# Designing a minibinder for a barstar domain protein

The target is a barstar (barnase inhibitor) domain-containing protein from Pseudoduganella plicata.

Target sequence: MPRVNGPGEFVGFVKSGVSSVDDLFAELDRALAFPWYFGGNWNAVSDCLRDFQWRQETEIALVHQDVPGIANDELVLYLEILIYCILDWKKDGTRRFAVFSPSSAKAVLREIC

Starting binder: PNYIKFEVESLDEIEAALERVARDDPEEAATARRALEVLRENRGDFPGLLIRNRPFSRLILKLIPRFEDRPAQ

Computed backbone of the complex, before any changes:
Amino acid sequence: MPRVNGPGEFVGFVKSGVSSVDDLFAELDRALAFPWYFGGNWNAVSDCLRDFQWRQETEIALVHQDVPGIANDELVLYLEILIYCILDWKKDGTRRFAVFSPSSAKAVLREIC
Amino acid sequence: PNYIKFEVESLDEIEAALERVARDDPEEAATARRALEVLRENRGDFPGLLIRNRPFSRLILKLIPRFEDRPAQ
Repeated sequence: MPRVNGPGEFVGFVKSGVSSVDDLFAELDRALAFPWYFGGNWNAVSDCLRDFQWRQETEIALVHQDVPGIANDELVLYLEILIYCILDWKKDGTRRFAVFSPSSAKAVLREIC
Repeated sequence: PNYIKFEVESLDEIEAALERVARDDPEEAATARRALEVLRENRGDFPGLLIRNRPFSRLILKLIPRFEDRPAQ
């Protein structure tokens, strides 16, 4: 691809101390500036992350300050959505979506997988 | 503080990883073969498959995402 320069990178931070799925939705909404019609459910999160048309940046990074403190089955669903979005953006090829966590998350992710 | 990047391979690499598990891991081989059948039959809808088929997504989470250490400087 002959892309020399892009509009840049947008970084959203999910703060430490998230303790419920509803708090996670609120953090994602704030951190990624979800549109006003965001419904606050997993389908809405997936739709927003796949769409992401309210930003012009070619690279979007979602950085977690810790592992969200939600039930393991909800955390697995979140990870599945994130994988889905990463792959969907790669398939398109024009923009990239990257996800980061602290290295301490390795142990948690190993345990639930 | 160190961060990890959540890496996810392309669809072709996911298929190759499942083929390796089906060949080399007696405990997971049957699950990997079932996942391969589902992947091959639904290739055009693959990202959506992760949400709708929990045994398949669990195997993918176990086998495909890689975590690279990134020192924070």

Every structure and binding outcome described here is computed, not measured.

## The binder's first strand and helical contacts

Step 1 substitutes L to V at position 61, in the binder's fourth helix. The predicted effect is neutral, and the starting design remains the running best. Leucine lies against target E80 and I83, while the shorter valine keeps E80 and trades I83 for L79 and C113. Either aliphatic side chain appears to suit this largely nonpolar patch.

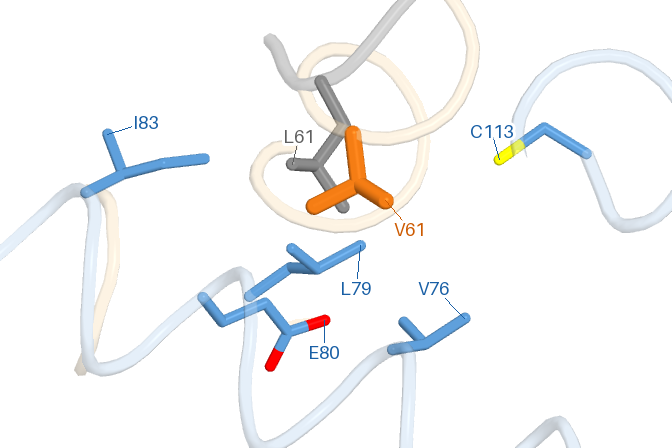
L to V at position 61 near target L79, E80, I83 and C113, with the old side chain gray, the new one orange and target residues blue. Only one of the repeated predictions is pictured each time, with dashes for its possible hydrogen bonds; a bond that most other predictions lack is treated as absent in the text.

Step 2 changes Y to Q at position 3, in the first strand. The calculation has no preference, so tyrosine stays. Its ring rests on target V63, S101 and P102, and it hydrogen bonds to target Q65. Glutamine only grazes that surface, which suggests these contacts are dispensable in this design.

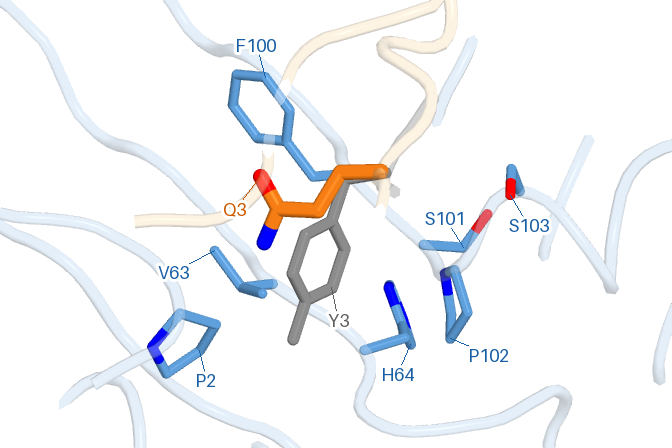
Y to Q at position 3, with target V63, F100, S101 and P102.

Step 3 puts V to F at position 8, further along that strand. The prediction is essentially unchanged, and valine is retained. Both residues touch target I83 and L87 and form a backbone hydrogen bond to K90. The larger ring loses target I86, so its bulk seems to buy nothing.

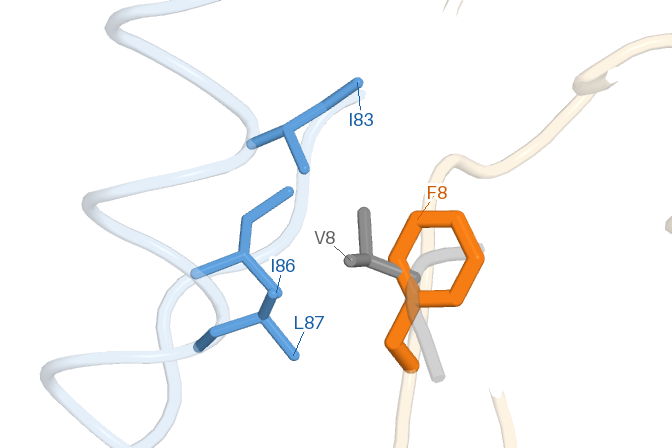
V to F at position 8, with target I83, I86 and L87.

Step 4 makes the substitution L to P at position 11, in the first helix. It is favored by the calculation and becomes the running best. Leucine has no steady target contact and proline merely brushes target L87, but the binder shifts. Binder E13 gains a salt bridge to target K90 and binder P47 reaches target E80 and I83, while binder R54 and S57 lose their polar bonds to E80. The benefit is probably indirect, perhaps through proline's restricted backbone.

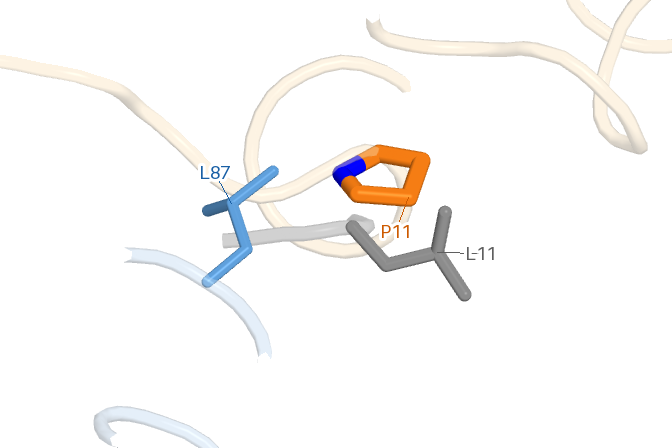
L to P at position 11, with target L87.

## The target's strand edge and the face around E80

Step 5 combines K to E at position 5, P to L at position 47 and A to I at position 72. The predicted effect is negative, and none is kept. Beforehand, binder K5 lies on target F100, binder P47 meets target E80, I83 and Y84, and loop position 72 has no steady partner. The variant cannot be placed reliably, so contacts do not identify a cause.

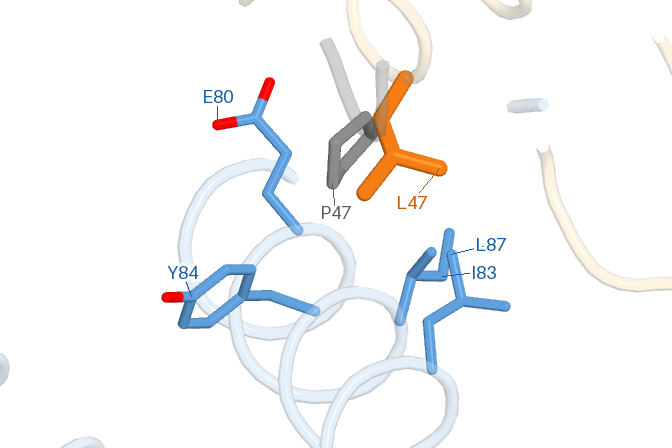
P to L at position 47, laid onto the earlier pose, with target E80, I83, Y84 and L87.

Step 6 pairs K to E at position 5 with P to L at position 65, in the second strand. The calculation rates it level with the running best, which stands. Glutamate rests on target F100 as lysine does, and leucine reaches target I83 where proline has no steady contact. The binder shifts and loses the bridge from its E13 to target K90, so gains and losses may cancel.

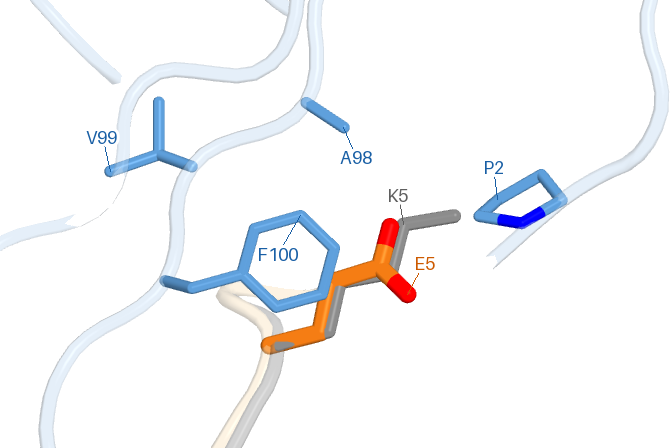
K to E at position 5, with target A98, V99 and F100.

Step 7 brings Y to L at position 3 and S to P at position 57. The pair is disfavored by the calculation and dropped. Tyrosine covers target V63, S101 and P102, and serine grazes target C113, but the variant has no dependable pose. Since glutamine was tolerated at position 3, a proline disturbing the fourth helix is a plausible, unproven explanation.

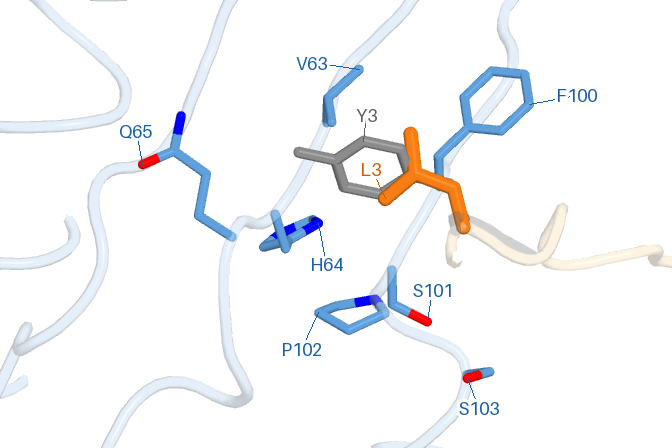
Y to L at position 3, with target V63, F100, S101 and P102.

Step 8 changes I to H at position 51 and R to L at position 52, both in the third helix. Here the predicted effect is negative, leaving the running best in place. Isoleucine sits against target V76, E80 and I83, while arginine touches V76 and forms a salt bridge with E80. The variant's placement is uncertain. Losing nonpolar packing and a charge pair together may be responsible.

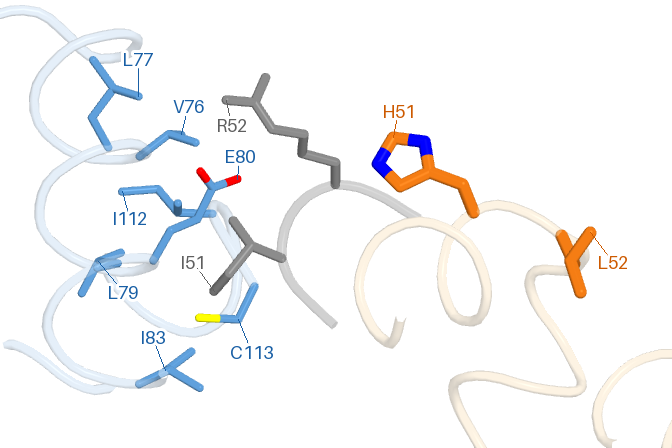
I to H at position 51 and R to L at position 52, laid onto the earlier pose, with target V76, E80 and I83.

## The regions around R110, R96 and Y84

Step 9 joins P to Q at position 1 with P to L at position 65. The calculation favors the pair, and both carry forward. Neither proline has a steady target contact. In the shifted pose, glutamine meets target P102, while leucine touches target I83 and makes a backbone hydrogen bond to R110. Binder R54 also regains its bridge to target E80. The same leucine was part of a neutral pair in step 6, so it cannot take the credit alone.

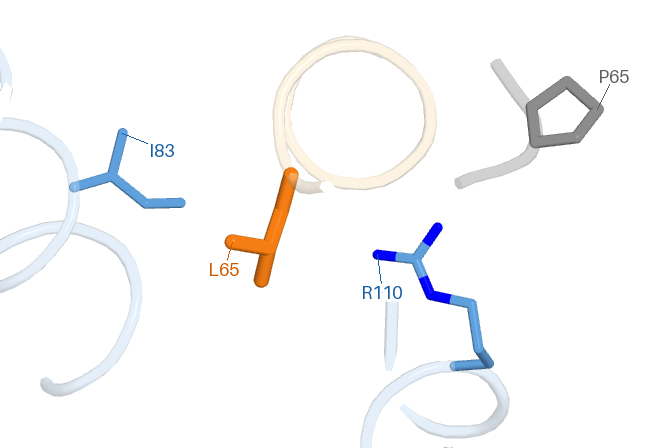
P to L at position 65, the old binder laid onto the new pose, with target I83 and R110.

Step 10 combines K to E at position 5, P to L at position 47 and I to A at position 51. The predicted effect is strongly positive, and this is the new running best. Glutamate keeps target F100 and adds a salt bridge to R96. Leucine extends proline's contact with target L87 to Y84 and K91, and alanine meets target Y84 where isoleucine met E80. A small neighbor may let leucine settle against the target helix. The first two substitutions also appeared in the disfavored step 5, so context evidently matters.

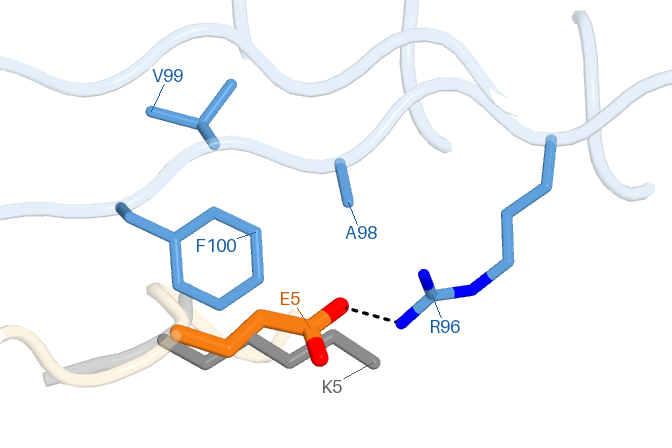
K to E at position 5, with target R96 and F100.

Step 11 makes A to S at position 51, R to Q at position 58 and K to A at position 62. The calculation strongly disfavors the set, which is discarded. Serine gives up alanine's contact with target Y84 and only skims E80. Glutamine loses arginine's packing against target V76, and position 62 grazes target C113 either way. Thinner coverage of the nonpolar surface may explain the drop.

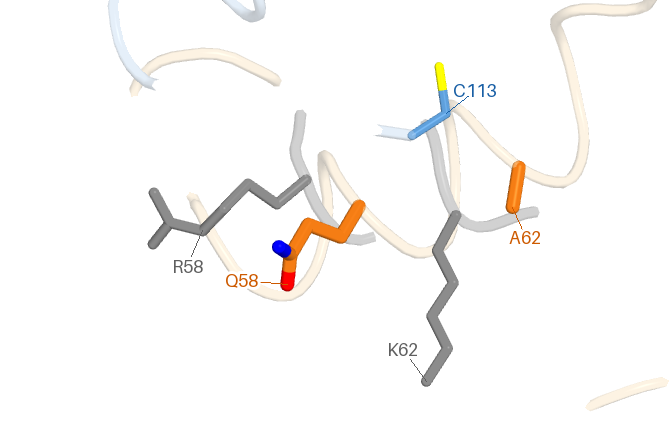
R to Q at position 58 and K to A at position 62, the old binder laid onto the new pose, with target C113.

Step 12 substitutes E to R at position 5. Its predicted effect is negative, so glutamate stays. Arginine still lies on target F100, but the salt bridge to R96 disappears. With nothing else substituted, this suggests that an acid suits the position better than another positive charge beside target R96.

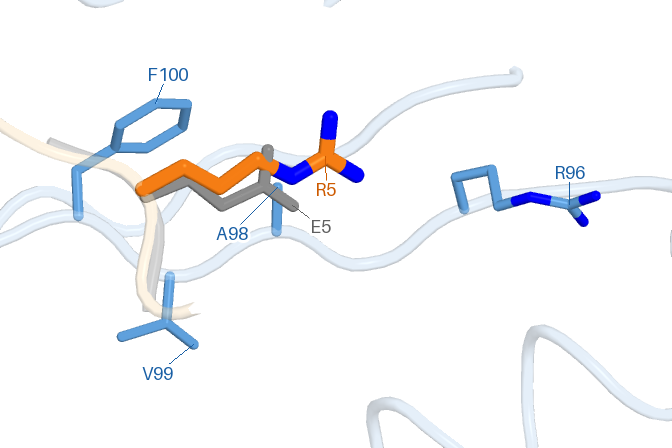
E to R at position 5, with target R96 and F100.

Step 13 introduces L to Y at position 50 and K to I at position 62. The pair is strongly disfavored by the calculation and left behind. Tyrosine touches target Y84 just as leucine does, and isoleucine sits more firmly on target C113 than lysine. Binder R54 loses its packing against target E80, perhaps through crowding, but the contacts do not explain so large a drop.

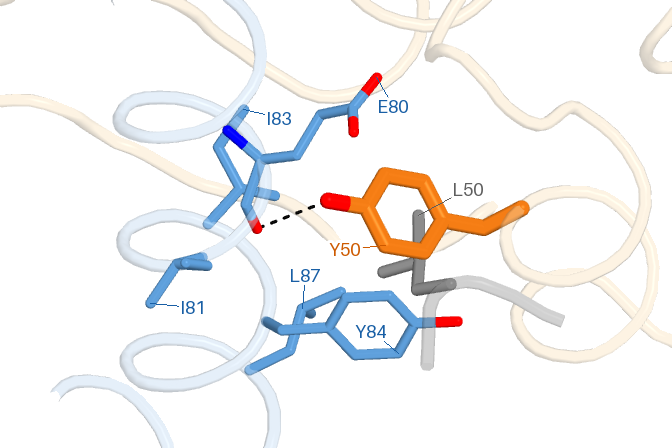
L to Y at position 50, with target E80, I83, Y84 and L87.

Step 14 combines I to V at position 4, L to P at position 47 and L to Y at position 65. The predicted effect is strongly negative, and the running best holds. Valine preserves the backbone pairing with target S101. Proline keeps target Y84 but loses L87 and K91, while tyrosine keeps target L109 and C113 but loses K106 and the backbone bond to R110. Binder R66 loses its bond to R110 too. The leucine replacements are the likelier causes, though neither is isolated.

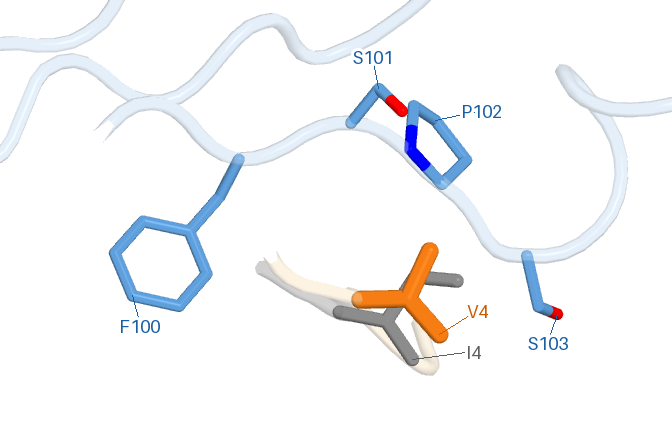
I to V at position 4, with target F100, S101, P102 and S103.

## The binder's second and third helices

Step 15 changes E to A at position 41, in the second helix. The calculation is indifferent, and glutamate remains. Neither residue steadily touches the target, which fits the lack of effect.

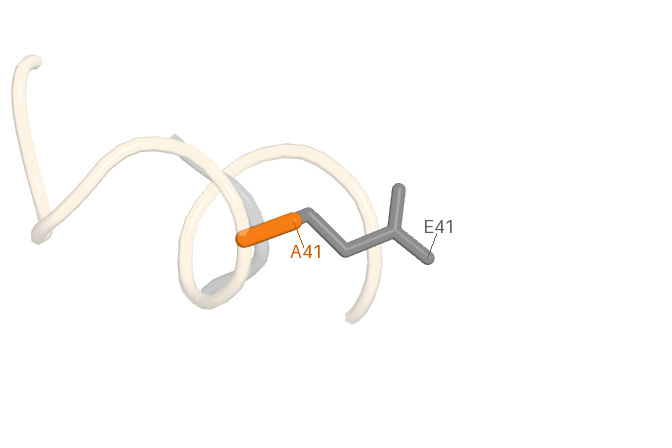
E to A at position 41, with no target residue close enough to be drawn.

Step 16 substitutes F to Y at position 46, in the third helix. It is favored by the calculation and kept. Phenylalanine only brushes target L87, whereas tyrosine packs against it, and no hydrogen bond from the new hydroxyl to the target is seen. Binder N2 also regains a backbone bond to target S103, but so it did in the disfavored steps 11 and 13. The closer ring contact is therefore the more plausible reason.

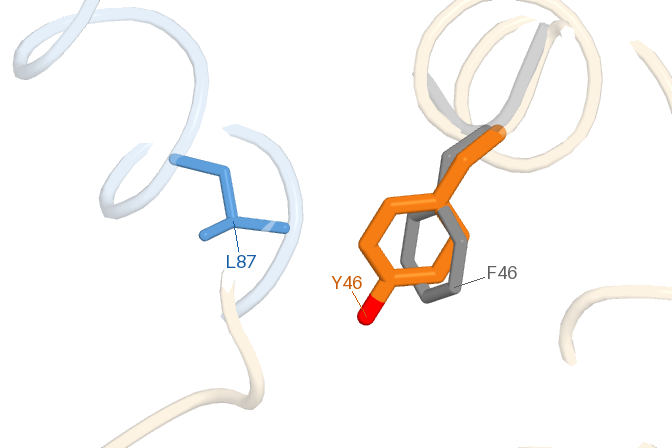
F to Y at position 46, with target L87.

## What this target wants

The best design overall comes from step 16 and carries the substitutions of steps 4, 9, 10 and 16. It is strongly favored over the start, with a confidently predicted interface.

Final binder: QNYIEFEVESPDEIEAALERVARDDPEEAATARRALEVLRENRGDYLGLLARNRPFSRLILKLILRFEDRPAQ

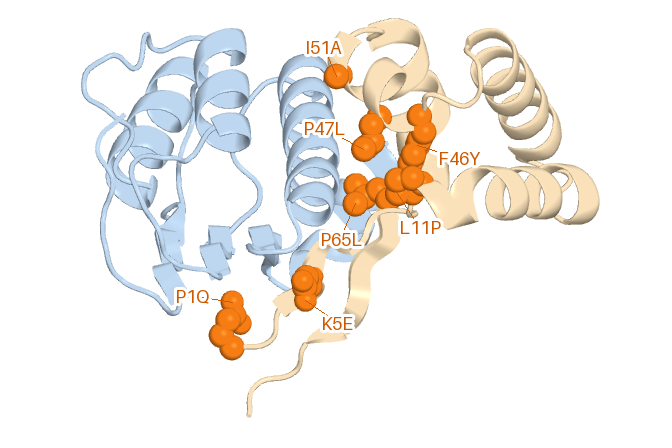
The final complex, with the target pale blue, the binder pale orange and side chains that differ from the start as orange spheres.

The predictions favor a binder strand that pairs through its backbone with the target's strand edge, with binder N2, I4 and F6 bonding to target S103, S101 and V99. Beside it, they favor nonpolar cover for target L79, I83, Y84 and L87, supplied by binder F6, V8, L61 and I64 together with tyrosine at 46, leucine at 47 and a small alanine at 51. Binder L65 and F67 extend the interface to target R110 and L109.

Complementary charges border this surface in the model: binder E5 with target R96, binder R54 with target E80, and binder D69 with target K106. Of these, only position 5 was substituted, and there the predictions favor glutamate over arginine.

Binder positions 3, 8, 41 and 61 each tolerated a single substitution in the design where it was tried. Proline at 57, polar residues at 51, loss of arginine at 58, tyrosine at 50 or 65, and a return to proline at 47 all appear in disfavored combinations. The predictions favor avoiding them, although none was tested alone.